# Swaps in a minibinder against a DUF4242 domain-containing protein

The target is a DUF4242 domain-containing protein.

Target sequence: MPKYLIERKMPGAGQLSGDDLRSASQNSNGVLARMQQNGTNVQWVESYVTDDAIHCIYLAPNEEAVHEHARTAGLPADSVRQVRATISPMTAEP

Starting binder, the first template: GLSAAEFRRDLRDALPFARMLRELDRKGGRDEEARRSILESLAHMVASFVDSEESQRRLERAYKENGGDPEAAFELFERTLEAAIAAQ

Here is the predicted structure of the unmutated complex.
């Protein structure tokens, strides 16, 4: 299933508390569960919170499903890019 | 569709999230483009919990008509979610 990198511009995101991040996660999980029950398989892999943004990795059938999740969850999706490859130190191994 | 139980669960989770976004804007709100994107996204979410065309139009007008008054928009969004929760 295609993988997407999503940038959500959220000034001050790096100052969100653990409780804040839990609330954001609960809200997103509810929307994901609802979409999956309705036949749209969108899976949240993980997210990285930086000073002024949240960067999310999702699996989805297409870019529109990523935007549908964002609209429904009340999350900005300022950039949505399909991941073409994932690399790590192991990629250097023969 | 959305079941009554799923609707109530999602609505219950939406209010703390909306409050979180409001607090975030108070602390870091210097990027007008990012703020507009957040308010637009939040308006879409809140509208998904109301059936009234009048309420949906209020939500659209608040985030557009207030221009740079994010507190008024966040207040409307929170009050809308609270009213929807109370109606459950």
């Amino acid at each position: 299933m295609p993988k997407y990198l999503i940038e959500r511009k959220m000034p001050g995101a790096g100052q969100l508390s653990g409780d804040d991040l839990r609330s954001a996660s609960q809200n997103s999980n509810g929307v994901l569960a609802r979409m999956q029950q309705n036949g749209t398989n969108v899976q949240w892999v993980e997210s990285y919170v930086t000073d002024d943004a949240i960067h999310c990795i999702y699996l989805a059938p297409n870019e529109e499903a990523v935007h549908e999740h964002a609209r429904t969850a009340g999350l900005p999706a300022d950039s949505v890019r399909q991941v073409r490859a994932t690399i790590s130190p192991m990629t250097a191994e023969p | 569709g959305l079941s009554a139980a799923e609707f109530r669960r999602d609505l219950r989770d939406a209010l703390p999230f909306a409050r979180m976004l409001r607090e975030l804007d108070r602390k870091g709100g210097r990027d007008e483009e990012a703020r507009r994107s957040i308010l637009e996204s939040l308006a879409h979410m809140v509208a998904s919990f109301v059936d009234s065309e009048e309420s949906q139009r209020r939500l659209e007008r608040a985030y557009k008509e207030n221009g740079g008054d994010p507190e008024a928009a966040f207040e409307l969004f929170e009050r809308t979610l609270e009213a929807a929760i109370a109606a459950q």

All structures and effects on binding here are a prediction model's informed guesses, and none has been measured.

## 1. M45→Q

Of the template and the M45→Q variant, the better predicted binder is the template. M45, in the binder's second helix, lies against target T72, A73 and G74. Glutamine keeps these contacts and adds hydrogen bonds to target N27 and the backbones of R71 and A73. Those bonds may not repay the cost of stripping water from a polar amide.

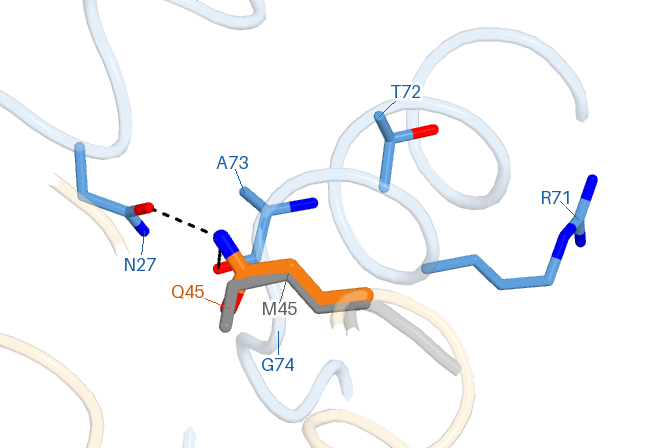
M45→Q, with the old side chain in gray, the new one in orange, and target N27 and R71 to G74 in blue. Only one of the repeated predictions is pictured each time, with dashes for its possible hydrogen bonds; the description keeps to bonds found in a majority of the models.

## 2. S37→R + L42→T

When it comes to S37→R + L42→T, predicted binding gets worse. In helix 2, arginine replaces serine's hydrogen bond to target D78 with a salt bridge, while position 42 only grazes target G74 either way. Binder S41 loses its hydrogen bond and packing with target L75, and binder M45 leaves target T72. These losses may outweigh the new charge pair, though neither swap is isolated.

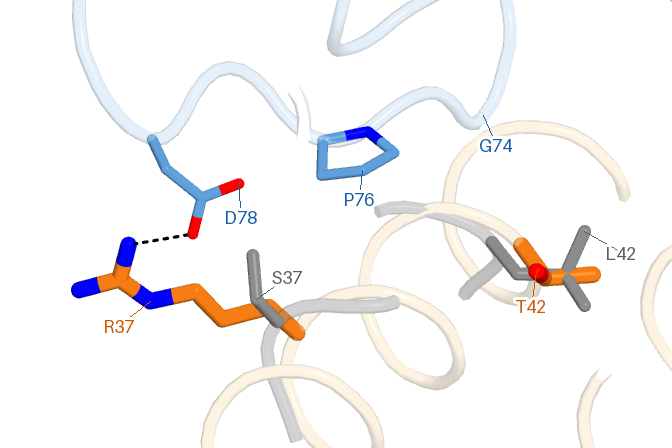
S37→R + L42→T, with target G74, P76 and D78.

## 3. S41→M + L42→H

Should S41→M + L42→H be made, recognition of the target is expected to deteriorate sharply. Methionine extends helix 2's reach to target A70 and R71 but gives up serine's hydrogen bond to the L75 backbone. Histidine, like leucine, scarcely meets target G74. Binder F17, M20 and S37 also lose contacts, suggesting that one or both swaps disturb how the helices sit.

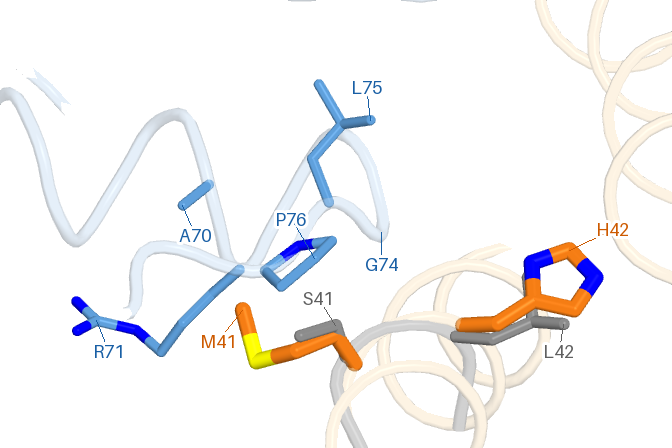
S41→M + L42→H, with target A70, R71, G74, L75 and P76.

## 4. L42→G

Between the template and the L42→G variant, the template is predicted to bind far better. The marginal contact with target G74 persists, so the interface contacts do not explain the drop. Leucine probably supports the binder's own fold, which glycine, flexible and without a side chain, would do poorly. That also fits the setbacks with threonine and histidine here.

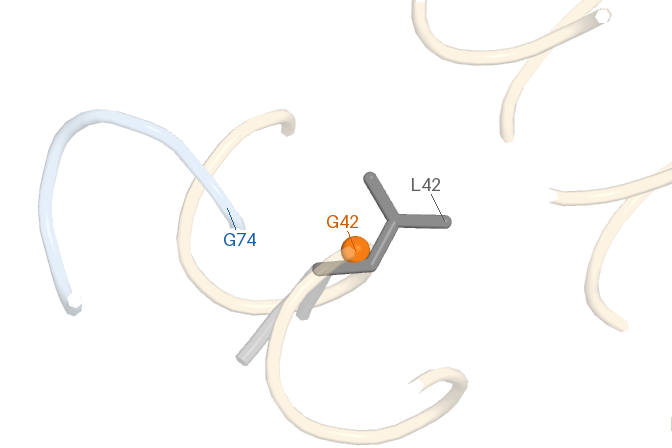
L42→G beside target G74.

## 5. R9→Y

With R9→Y, modelled binding gets much worse. R9, in helix 1, has no lasting contact with the target. Tyrosine settles against target G30, and binder D13 picks up target N27. However, binder E6 loses its hydrogen bond to target Q37, and binder D10 and M20 stop packing against target R34 and A24, respectively. Accommodating the ring may shift the helix.

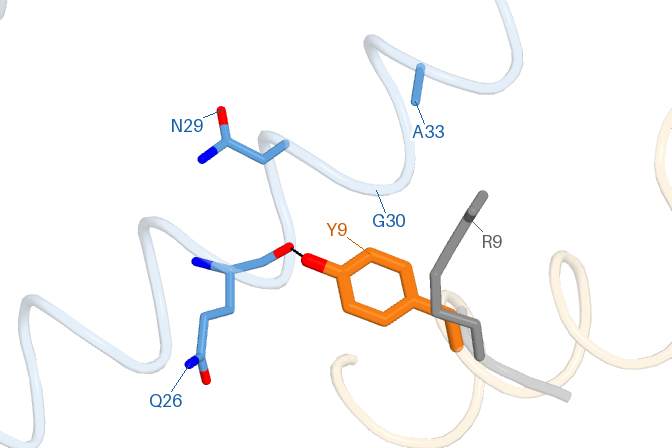
R9→Y, with target Q26, N29, G30 and A33.

## 6. A14→L

If A14→L is made, predicted recognition deteriorates greatly. Alanine, in helix 1, just brushes target N27. The variant cannot be placed reliably on the target, so its contacts are unknown. A plausible reading is that this position has too little room for leucine.

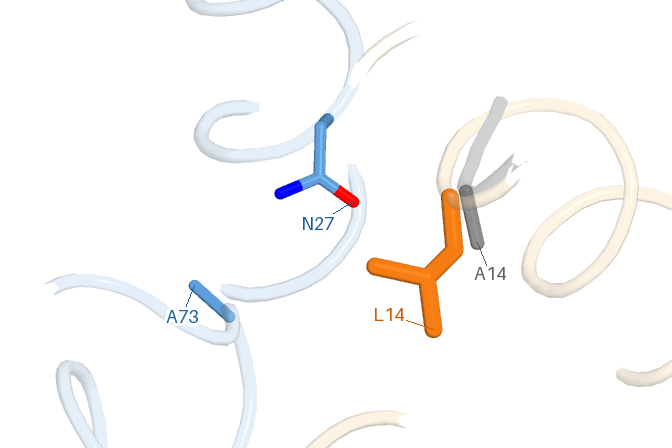
A14→L laid onto the template's pose, with target N27 and A73.

## 7. P16→K

Of the template and the P16→K variant, the better predicted binder is the variant, which becomes the template. Proline hardly reaches target S23, whereas lysine rests against it. Removing proline may also steady helix 1 by restoring a backbone hydrogen bond donor. The gain comes even though binder E6 loses its hydrogen bond to target Q37 and binder M20 leaves target A24, so those losses alone are unlikely to explain the R9→Y result.

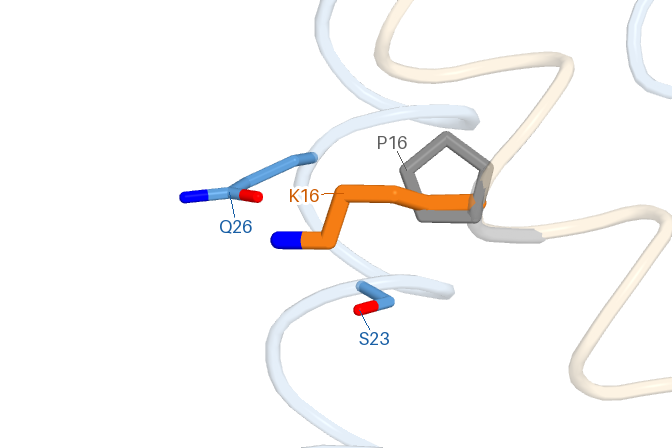
P16→K, with target S23 and Q26.

## 8. G29→P + S41→A

When it comes to G29→P + S41→A, predicted binding gets better, and both swaps join the template. In the binder's loop, G29 has no stable target contact, but proline meets target P11, as nearby binder D31 now does. In helix 2, alanine gives up serine's hydrogen bond to target L75, stays against G74 and L75, and adds P76. A stiffer loop and a snug nonpolar fit could each help, but their contributions cannot be separated.

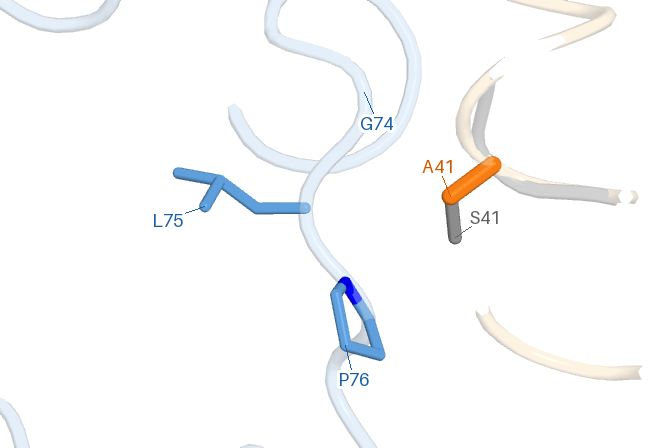
S41→A, with target G74, L75 and P76.

## 9. D10→M + L21→F

Should D10→M + L21→F be made, recognition is predicted to deteriorate markedly. Both positions lie in helix 1. Methionine touches target G30 and R34 but cannot keep aspartate's salt bridge to R34. Phenylalanine presses on target M10, where leucine only skims M10 and G74. The lost charge pair, the added bulk or both could be responsible.

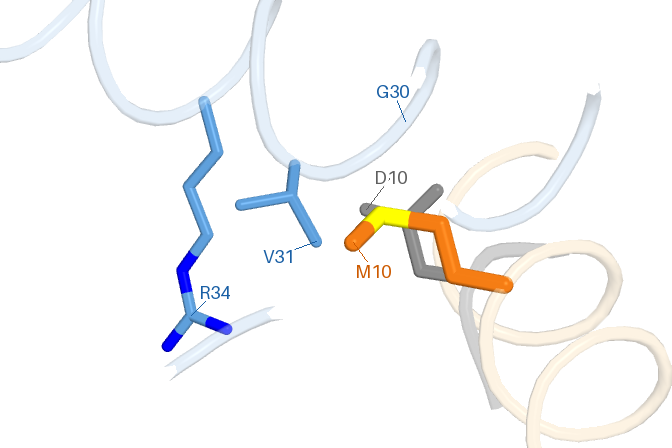
D10→M, with target G30, V31 and R34.

## 10. E23→R

Between the template and the E23→R variant, neither is clearly the better predicted binder, so the template stays. Glutamate, in helix 1, has no persistent target partner, while arginine forms a salt bridge with target D20. Competition from water and the cost of ordering a long side chain may cancel the attraction.

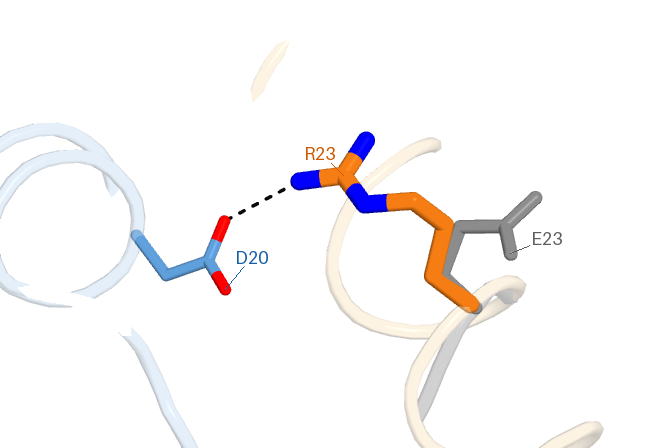
E23→R beside target D20.

## 11. R35→D + M45→Q

With R35→D + M45→Q, computed binding gets worse. Position 35, in helix 2, makes no sustained target contact as either residue. Q45 keeps methionine's contacts and again hydrogen bonds to target N27. The result echoes variant 1, which points toward glutamine, although an effect of R35→D cannot be excluded.

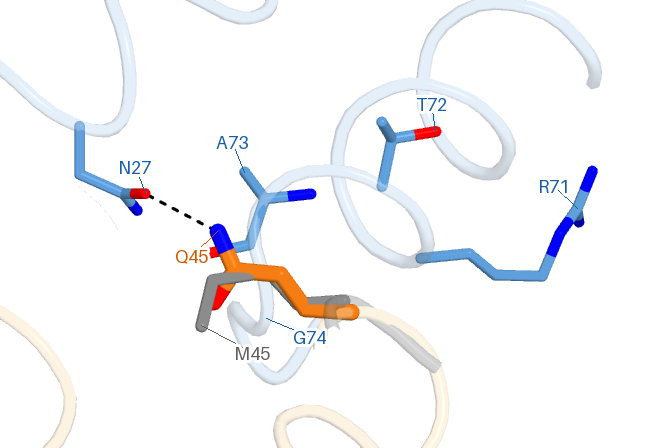
M45→Q, with target N27 and R71 to G74.

## 12. L21→F + K27→R

If L21→F + K27→R is made, recognition is expected to fall off steeply. In helix 1, F21 again leans on target M10, and R27 hydrogen bonds to the backbone of target Q15, where lysine has no regular partner. Binder M20 also regains target A24. These added contacts do not explain the decline. Both variants containing F21 fare badly, hinting that the ring crowds its surroundings, but it is not tested alone.

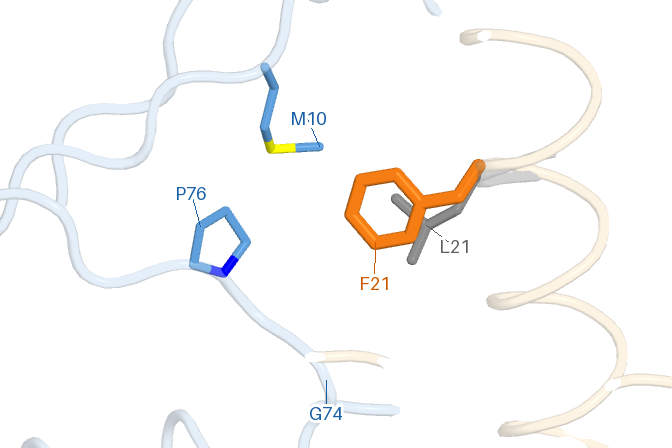
L21→F, with target M10, G74 and P76.

## 13. E23→R + M45→Q

Of the template and the E23→R + M45→Q variant, the prediction favors the template. R23 again pairs with target D20 and Q45 with target N27, while binder D10 loses its packing against target R34. Since E23→R alone changes little, glutamine is the likelier cause, and the extra salt bridge does not compensate.

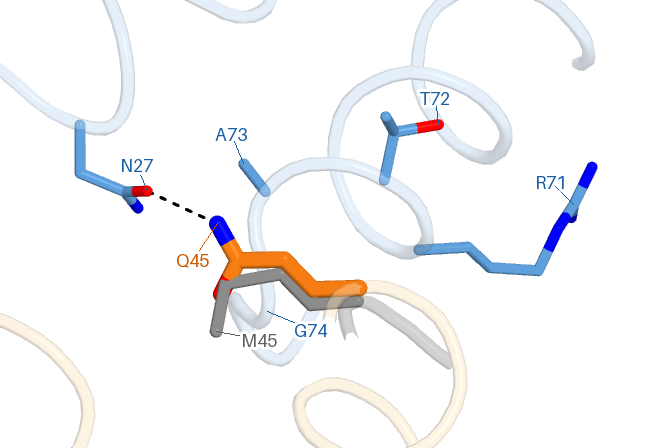
M45→Q near target N27, R71, T72, A73 and G74.

## 14. F17→Y + P29→L

When it comes to F17→Y + P29→L, predicted binding gets far worse. In the template, F17 of helix 1 nestles among target A24, N27, G74 and L75, and loop residue P29 meets target P11. The variant has no dependable bound position. Tyrosine's hydroxyl may be hard to bury in this largely nonpolar patch, or leucine may loosen the loop, and the pair leaves both possibilities open.

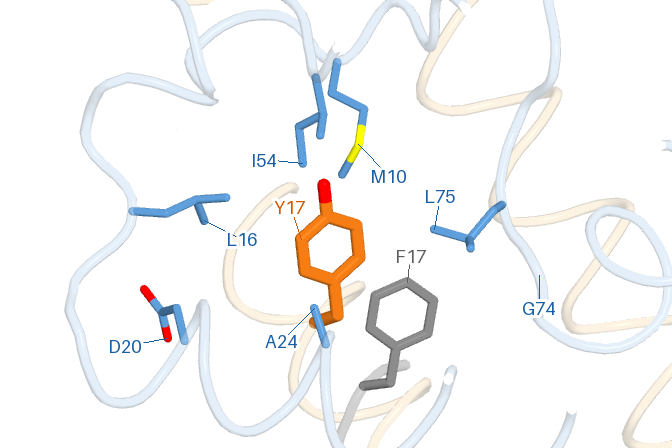
F17→Y laid onto the template's pose, with target residues including M10, L16, A24, G74 and L75.

## 15. M45→Q

Should M45→Q be made alone on the current template, predicted recognition deteriorates. Both residues make a backbone-to-backbone hydrogen bond with target R71 and cover T72 to G74. Glutamine adds its bond to target N27, and binder D10 gains target G30. As in variant 1, the site seems to prefer a nonpolar side chain to extra hydrogen bonding.

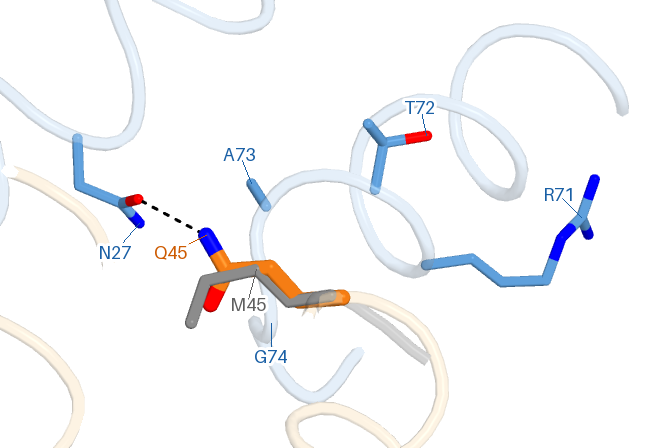
M45→Q alongside target N27 and R71 to G74.

## 16. E65→R

Between the template and the E65→R variant, predicted binding is about the same, and the template is kept. Position 65 lies in helix 3, away from the target, and neither residue engages it. That distance probably explains why reversing the charge matters so little.

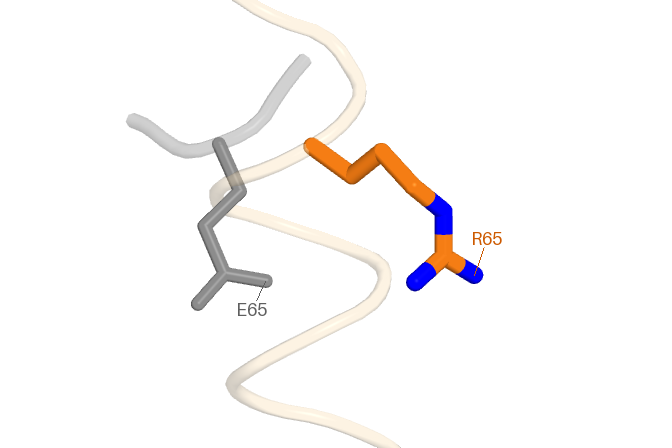
E65→R, with no target residue near enough to be drawn.

## The best design

The best design carries P16→K + G29→P + S41→A and is predicted to bind far better than the starting binder, with a confidently modelled interface.

Its sequence: GLSAAEFRRDLRDALKFARMLRELDRKGPRDEEARRSILEALAHMVASFVDSEESQRRLERAYKENGGDPEAAFELFERTLEAAIAAQ

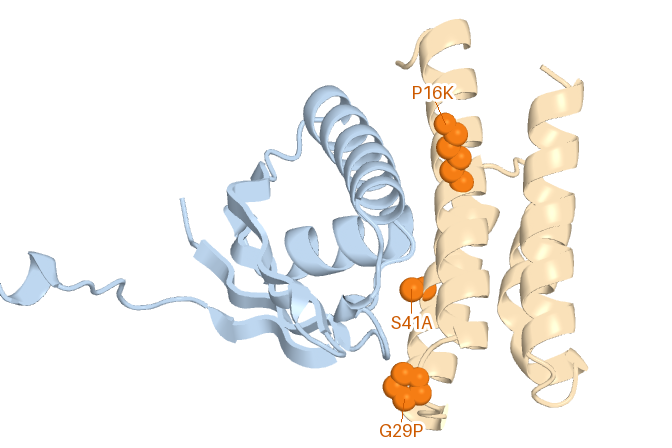
The whole final complex, with the target in pale blue, the binder in pale orange and the changed side chains as orange spheres.

## What this target wants from a binder

The predictions favor a largely nonpolar face formed by two helices. On helix 1, binder F17 supplies an aromatic ring for target A24, N27, G74 and L75. Binder M20 and L24 add hydrophobic side chains around target L16, with L24 also reaching M10. On helix 2, binder I38 spans target M10 and P76, a small alanine at 41 fits against target G74 to P76, and M45 covers target T72 to G74.

Around that face, the favored design keeps an acidic D10 paired with target R34, which binder L2 also touches. Binder D13, K16 and H44 lie against target Q26, S23 and R71, respectively, and lysine is preferred to proline at 16. In the loop, binder P29 and D31 meet target P11, although the benefit of P29 is seen only together with A41.

The predictions argue against the single binder swaps R9→Y, A14→L, L42→G and M45→Q. Evidence against M10, Y17, F21, L29 and M41 in the binder is less direct, because each appears only alongside another swap. New salt bridges to target D20 or D78 bring no predicted gain in the variants tried. Overall, close nonpolar fit and residues likely to support the binder's fold are favored over simply adding contacts.